# Mutations in a helical minibinder against a phage integrase arm DNA-binding protein

The starting design was a 94-residue minibinder that laid its second and third helices against a helical stretch of its target, a phage integrase arm DNA-binding domain-containing protein from Escherichia coli.

Target sequence: MARPRKYKTNVPGLSPYFDKRNNKVYWRYRHPITGKNHGLGSIDQKLAETIAAEANSRLARQQMEQMLSLQEKIISDTGGSSTVTIFLNNYRKIQQERYENGEIKLNTLKQKAAPLRVFDERFGTRPLDAITVKDVVSVLEEYKARGHNRMGQIFRKVLIDVFREAQQTGDVPPGFNPAESAKKPQVRISRQRLTFDEWMMICKRQRSTVLT

Starting design: GADAKFDAVIADLEADDPEASDDERRFRRDMAGLVRQLKKVYRNVRVLARQARSRKTKRQIRTLLRNGLEFVRALGLGPEAEFERLVEEVEATM

This is the structural model for those sequences.
Amino acid sequence: MARPRKYKTNVPGLSPYFDKRNNKVYWRYRHPITGKNHGLGSIDQKLAETIAAEANSRLARQQMEQMLSLQEKIISDTGGSSTVTIFLNNYRKIQQERYENGEIKLNTLKQKAAPLRVFDERFGTRPLDAITVKDVVSVLEEYKARGHNRMGQIFRKVLIDVFREAQQTGDVPPGFNPAESAKKPQVRISRQRLTFDEWMMICKRQRSTVLT
Amino acid sequence: GADAKFDAVIADLEADDPEASDDERRFRRDMAGLVRQLKKVYRNVRVLARQARSRKTKRQIRTLLRNGLEFVRALGLGPEAEFERLVEEVEATM
Repeated sequence: MARPRKYKTNVPGLSPYFDKRNNKVYWRYRHPITGKNHGLGSIDQKLAETIAAEANSRLARQQMEQMLSLQEKIISDTGGSSTVTIFLNNYRKIQQERYENGEIKLNTLKQKAAPLRVFDERFGTRPLDAITVKDVVSVLEEYKARGHNRMGQIFRKVLIDVFREAQQTGDVPPGFNPAESAKKPQVRISRQRLTFDEWMMICKRQRSTVLT
Repeated sequence: GADAKFDAVIADLEADDPEASDDERRFRRDMAGLVRQLKKVYRNVRVLARQARSRKTKRQIRTLLRNGLEFVRALGLGPEAEFERLVEEVEATM
């Protein structure tokens, strides 16, 4: 009988066996798929754990590759009818590539994360070409109700770009952009925006005072 | 929800363990990466199941679901109960 503390392992499939006849601990690895046991012998526990962990990693990678390949086949066989979730996976890849090519800045990429998550959470199972202007407006009205019209502006802007990309990839018909048809949320502006030169002139005239 | 349970598994795998060997740390990071991929499969399968129209596509989805559940059960890594519920829900709808 192996003592729990001395021979305990957290590596899946690995188990000890204590042989009282020779006072040795033997290690067994049970194949997670076939259920077959493989004797590892009376080896050091750390080595047994390394062997089992590597076998587990190989099996896990093989299983994941099979799942991803099958998923790609299912998507291909359904004729490319994209839901919001499926399209957004592709959209995120496109945006990452544009960042890597210098076409968009890191802050622009980061700004998209929350709007895309909200769009995915609310409408992920919907066909992308079934999203309506009313659907987009419903989210904008929720932002308005919470006093977050700036967030609504960002959400609308990001979705306009999502549907523009979808037109280019053929995931929606040409001209299909329900976010563009939604009214832009109004944001209260406390003052006119200044050009850099105008700002510099104000700063120079007020050099002896703090301007915020 | 299921996303939170996937994230909890990933966080546990990525947690710093000062007693872990370098090989164990590498293994846990590799497994965390695979659980991230499983999370994507989980999300996509729900969507694909609702869109499935042919018996061929439905068979492929059932195979994908069973492979995902086997992955979770065999390694104890992932939200088994959520996968079991998903399998039951999808099989009920064919």

On helix 2, the binder's Phe27, Met31, Leu34 and Leu38 followed the target from Ala53 to Met67. On helix 3, Leu64, Phe71 and Leu75 covered an overlapping, largely nonpolar strip that included target Ala60, Met64, Met67, Leu70 and Ile74.

Every structure and every effect on binding described here was computed, not measured. Each trial made mutations in the binder and was compared with the working design, the best variant up to that point.

## Trial 1: lysine 56 to arginine, isoleucine 61 to leucine

Introducing Arg56 and Leu61 left predicted binding essentially unchanged, and the starting design was retained. Arg56 preserved the lysine's salt bridge to target Asp77, although it lay near the positive charge of target Lys73. Leu61 rested on target Ile74 as isoleucine had. Both conservative replacements apparently did much the same job as the originals.

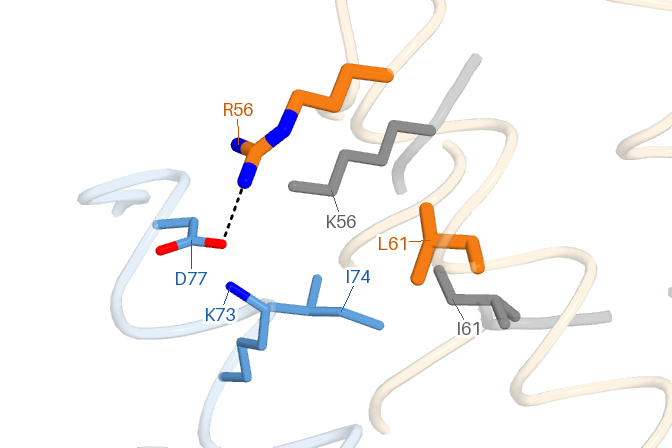
Lysine 56 to arginine and isoleucine 61 to leucine, with old side chains in gray, new ones in orange, and target Lys73, Ile74 and Asp77 in blue. Throughout, dashed lines are the polar contacts of just the one model drawn; some don't hold up in repeat predictions, and the text doesn't count them.

## Trial 2: leucine 38 to valine, asparagine 44 to leucine

Val38 and Leu44 were predicted to weaken binding and were not kept. Leu38 had touched target Met64 and Met67, which the shorter valine seemed unable to reach. Position 44 exchanged target Ile86 for Thr125. The whole binder shifted, separating its Leu34 from target Ala60, so poorer seating of helix 2 was a plausible cause.

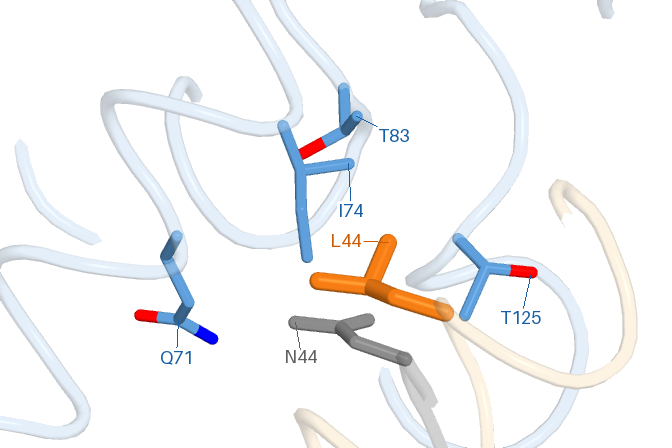
Asparagine 44 to leucine near target Gln71, Ile74, Thr83 and Thr125, with the old binder overlaid on the new pose.

## Trial 3: lysine 40 to glutamine, valine 45 to alanine

Together, Gln40 and Ala45 were predicted to strengthen binding greatly, and this variant became the working design. Lys40 had only grazed target Gln71, whereas glutamine settled against target Thr85 and Asp120. Ala45 brushed target Gln71, where valine had found no lasting partner, and binder Val41 gained contact with target Leu68. The smaller residues may have let helix 2 fit more closely, though their contributions could not be separated.

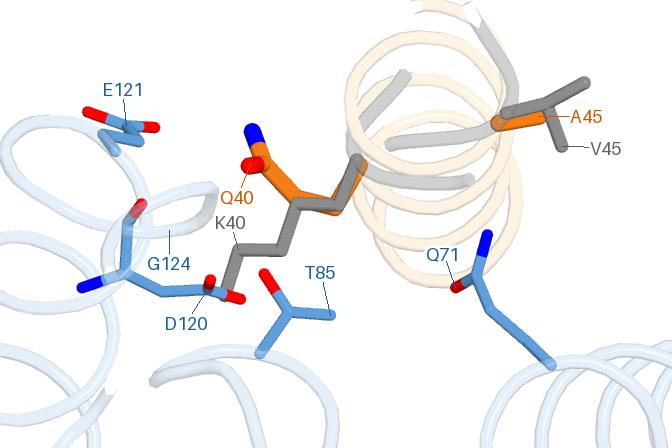
Lysine 40 to glutamine and valine 45 to alanine near target Gln71, Thr85, Asp120 and Glu121, with the old binder overlaid on the new pose.

## Trial 4: glutamine 40 to leucine, glutamate 70 to glutamine

Predicted binding weakened with Leu40 and Gln70, so both were dropped. Leucine still touched target Thr85 but no longer Asp120, while position 70 stayed against target Ile33. A nonpolar side chain probably suited the acidic surroundings of position 40 less well than an amide.

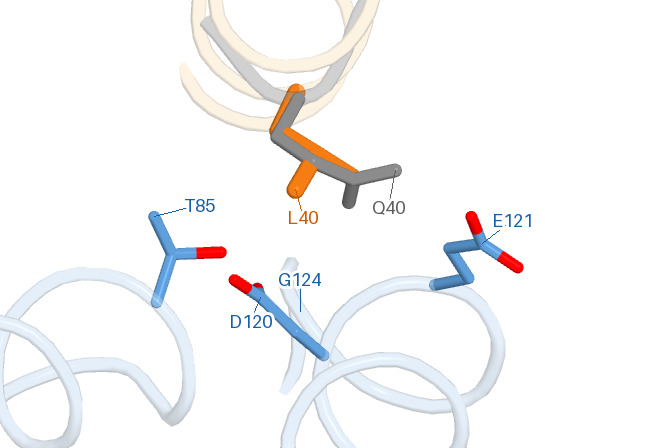
Glutamine 40 to leucine beside target Thr85, Asp120, Glu121 and Gly124.

## Trial 5: leucine 34 to phenylalanine, glutamine 60 to valine

The combination of Phe34 and Val60 was predicted to weaken binding severely and was discarded. Phenylalanine kept leucine's contacts with target Ala60 and Met64 but lost Arg61. Valine could not reproduce glutamine's hydrogen bond to target Asp77, and it met target Leu70 instead of Ile74. The binder also moved, perhaps to accommodate the bulky ring, and its Asp30 lost a salt bridge to target Arg61.

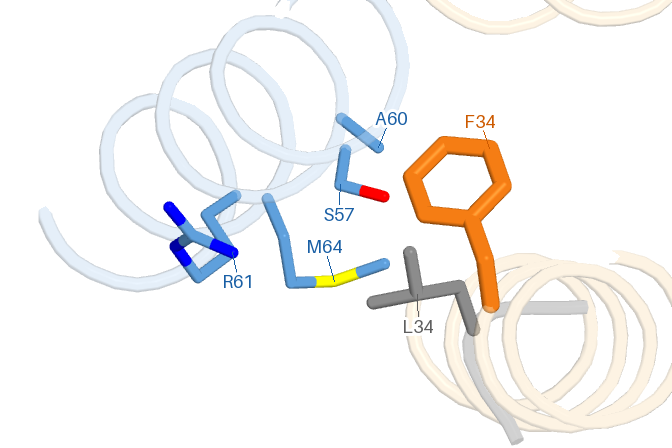
Leucine 34 to phenylalanine among target Ser57, Ala60, Arg61 and Met64.

## Trial 6: aspartate 30 to glutamate, valine 41 to histidine

With Glu30 and His41, binding was predicted to weaken, and the working design stood. Glu30 kept the salt bridge to target Arg61 and added a hydrogen bond to target Ser57. His41 added hydrogen bonds to target Gln71 and Asn89 but gave up valine's contact with target Met67. Binder Leu34 and Leu38 both came away from target Met64, suggesting that the polar gains did not repay the lost nonpolar packing.

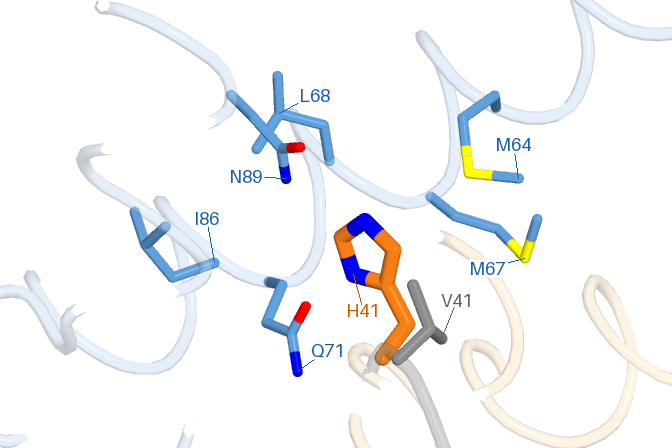
Valine 41 to histidine with target Met64, Met67, Leu68, Gln71 and Asn89.

## Trial 7: asparagine 67 to methionine, leucine 75 to tyrosine

Placing Met67 and Tyr75 in the binder was predicted to strengthen binding, and both were carried forward. The methionine kept asparagine's contact with the target's own Met67 and also reached target Gln66. Tyrosine retained leucine's contacts with target Asn56 and Ala60, extended to Pro32 and Gln63, and formed hydrogen bonds to Gln63 and the Ala60 backbone. Either mutation could have helped, since each added contacts without surrendering its old ones.

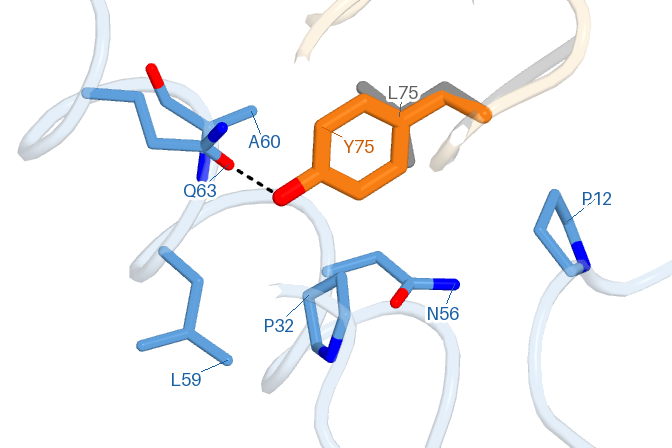
Leucine 75 to tyrosine among target Pro32, Asn56, Ala60 and Gln63.

## Trial 8: leucine 38 to methionine, alanine 74 to isoleucine

Met38 and Ile74 made no appreciable difference to predicted binding, and neither was adopted. Methionine lay against target Met64 and Met67 just as leucine had, consistent with their similar size and nonpolar character. Isoleucine, despite its added bulk, found only alanine's existing partner, target Pro32.

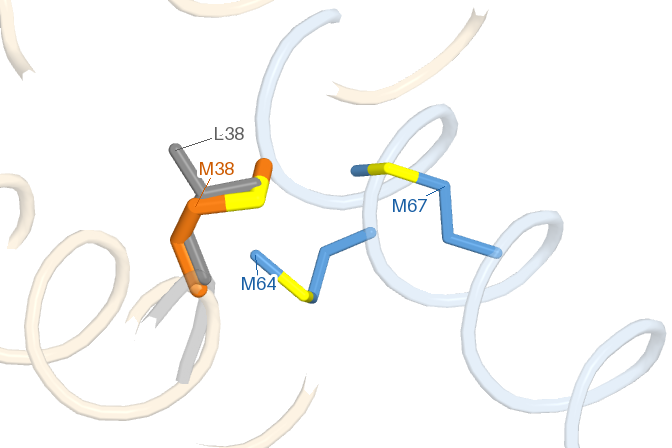
Leucine 38 to methionine beside target Met64 and Met67.

## Trial 9: arginine 43 to histidine, methionine 67 to glutamine

The variant with His43 and Gln67 was predicted to bind more weakly and was set aside. Arg43 had held target Glu121 through a salt bridge and a hydrogen bond to its backbone, whereas the shorter, mostly neutral histidine made no stable contact. Binder Lys39 lost its bridge to the same glutamate. Gln67 touched target Met67 but not Gln66, like the earlier asparagine, so both sites may have contributed.

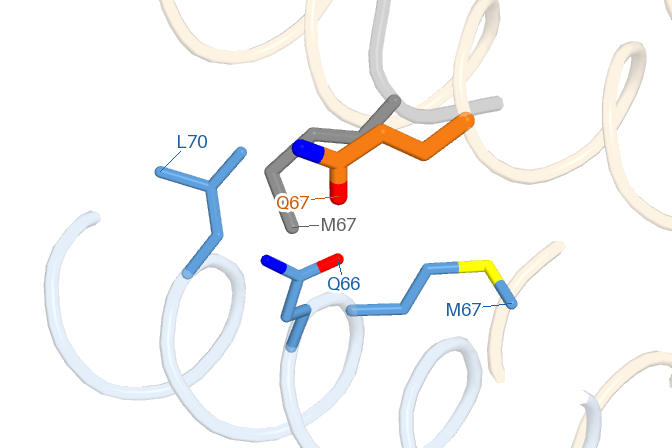
Binder methionine 67 to glutamine beside target Gln66, Met67 and Leu70.

## Trial 10: valine 41 to serine, glutamate 70 to aspartate

A large weakening of binding was predicted for Ser41 with Asp70, and the pair was rejected. Serine gained a hydrogen bond to target Gln71 but lost valine's packing against target Met67 and Leu68. Position 70 only skimmed target Gln63 before and after, which made the loss of nonpolar contact at position 41 the likelier explanation.

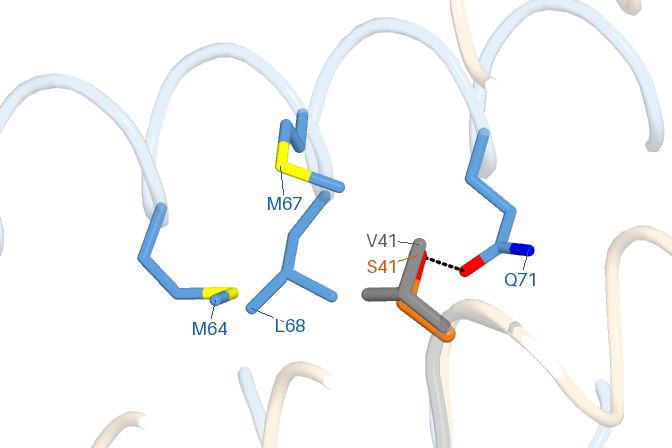
Valine 41 to serine near target Met64, Met67, Leu68 and Gln71.

## Trial 11: glutamine 40 to arginine, valine 47 to tyrosine

Arg40 and Tyr47 were predicted to weaken binding, leaving the working design as it was. In that design, Gln40 touched target Thr85 and Asp120 and formed a hydrogen bond to target Glu121. Arginine kept only the threonine contact and made no salt bridge despite the nearby acids, suggesting that fit mattered more than charge. Position 47 meanwhile moved from target Thr125 to Pro127.

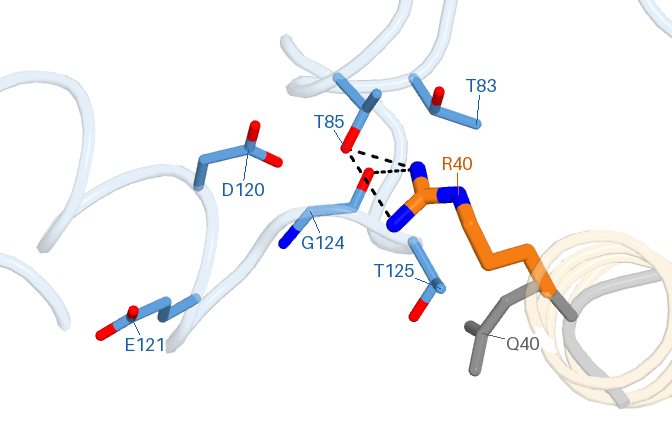
Glutamine 40 to arginine near target Thr85, Asp120, Glu121 and Thr125.

## Trial 12: asparagine 44 to leucine, phenylalanine 71 to aspartate

Predicted binding weakened sharply with Leu44 and Asp71, and neither was retained. Asn44 had by now formed hydrogen bonds to target Thr83, Thr85 and the Gly124 backbone, which leucine's side chain could not make. Phe71 had covered target Ala60, Gln63, Met64 and Met67, while aspartate engaged only Gln63. Each mutation appeared to put unsuitable chemistry in its site, hydrocarbon among polar groups and a charge on a largely nonpolar surface.

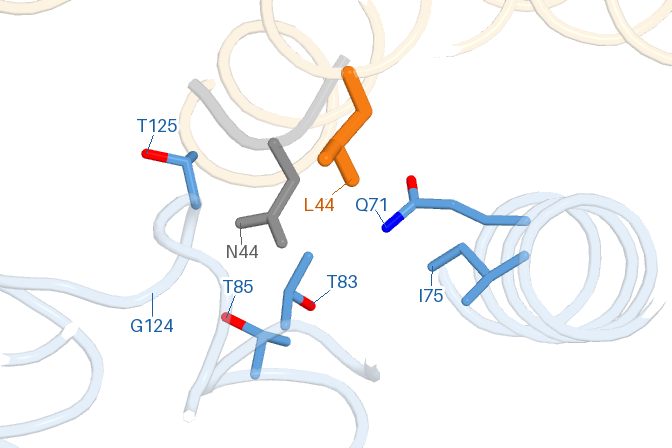
Asparagine 44 to leucine among target Gln71, Thr83, Thr85, Gly124 and Thr125.

## Trial 13: glutamine 40 to serine, tyrosine 75 to aspartate

Ser40 combined with Asp75 was predicted to weaken binding greatly, and the variant was dropped. Serine touched target Thr85 but lost Asp120 and Glu121. Aspartate merely grazed target Ala60 and Gln63, forfeiting tyrosine's broad packing and hydrogen bonds. Both replacements were probably too short to span their sites.

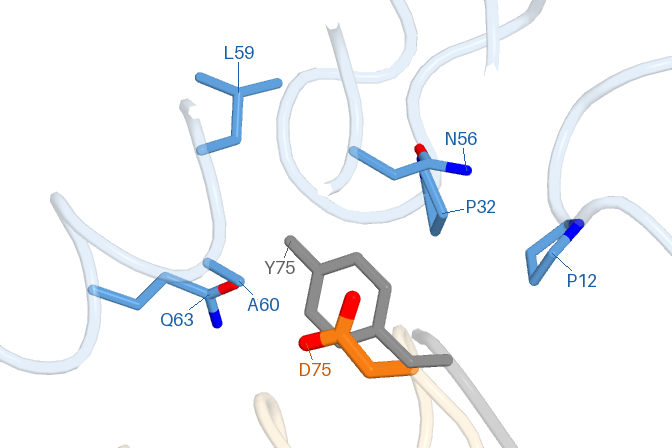
Tyrosine 75 to aspartate near target Pro32, Asn56, Ala60 and Gln63.

## Trial 14: glutamine 37 to asparagine, tyrosine 75 to glycine

Much weaker binding was predicted with Asn37 and Gly75, so the working design stayed. Asn37 still rested on target Met64, but glycine kept none of tyrosine's contacts and may also have loosened helix 3. Farther away, binder Lys39 and Arg43 lost their salt bridges to target Glu121. Removal of the tyrosine was the more plausible cause, although it was not tested alone.

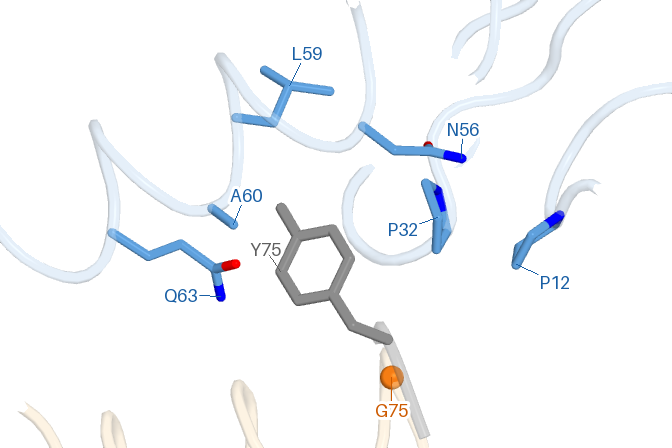
Tyrosine 75 to glycine near target Pro32, Asn56, Ala60 and Gln63.

## Trial 15: aspartate 23 to leucine, phenylalanine 71 to methionine

The mutations to Leu23 and Met71 were predicted to weaken binding and were not adopted. Leucine replaced a hydrogen bond to target Thr50 with simple packing. Methionine preserved the ring's contacts with target Ala60, Gln63 and Met64 but missed target Met67. A flexible chain may have covered this patch less fully than a flat ring, though the lost hydrogen bond could also have mattered.

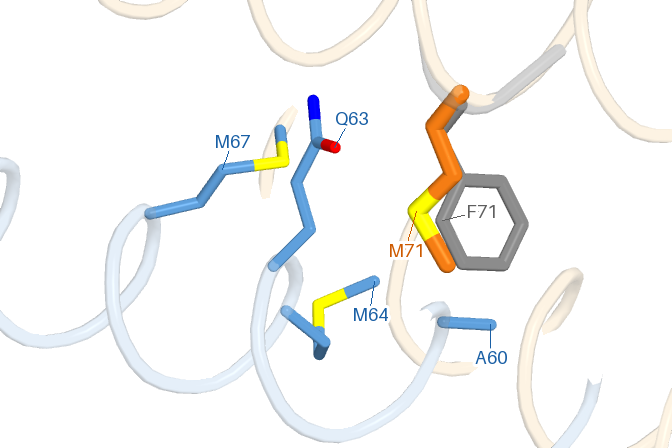
Phenylalanine 71 to methionine among target Ala60, Gln63, Met64 and Met67.

## The final design

The best design overall came from trial 7 and was predicted to bind far more strongly than the start. It carried lysine 40 to glutamine, valine 45 to alanine, asparagine 67 to methionine and leucine 75 to tyrosine.

Final sequence: GADAKFDAVIADLEADDPEASDDERRFRRDMAGLVRQLKQVYRNARVLARQARSRKTKRQIRTLLRMGLEFVRAYGLGPEAEFERLVEEVEATM

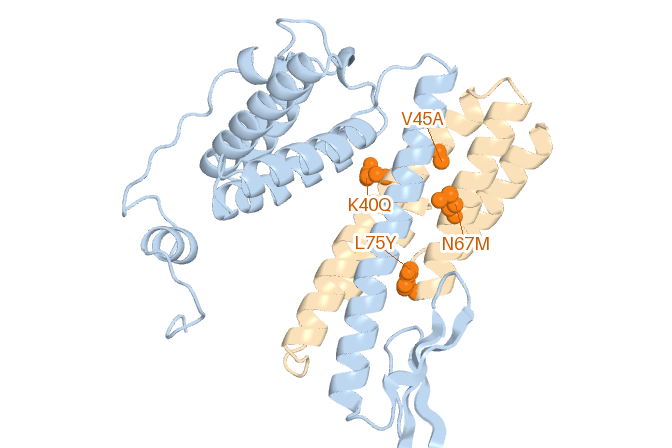
The whole final complex, with the target in pale blue, the binder in pale orange, and side chains that differ from the start as orange spheres.

## What this target wants from a binder

The predictions favored a nonpolar center flanked by well-placed polar groups, although the paired mutations made each position's preference an inference. Over target Ala60, Met64, Met67 and Leu68, the preferred binder residues were leucine at 34, leucine or methionine at 38, valine at 41 and phenylalanine at 71. Nearby, designs with methionine at binder position 67 fared better than those with an amide. At 75, tyrosine supplied both a broad ring and hydrogen bonds to target Gln63 and the Ala60 backbone.

The polar patch around target Thr83, Thr85, Asp120 and Glu121 was best matched by binder Gln40, Arg43 and Asn44, accompanied by a small alanine at 45. On helix 3, Gln60 offered a hydrogen bond to target Asp77.

The predictions argued against short or acidic replacements for the binder's aromatic residues at 71 and 75, polar residues at 41, a shorter side chain at 38, a ring at 34, and leucine in place of the amides at 40 and 44. Variants that gained hydrogen bonds while giving up central nonpolar packing were predicted to bind more weakly.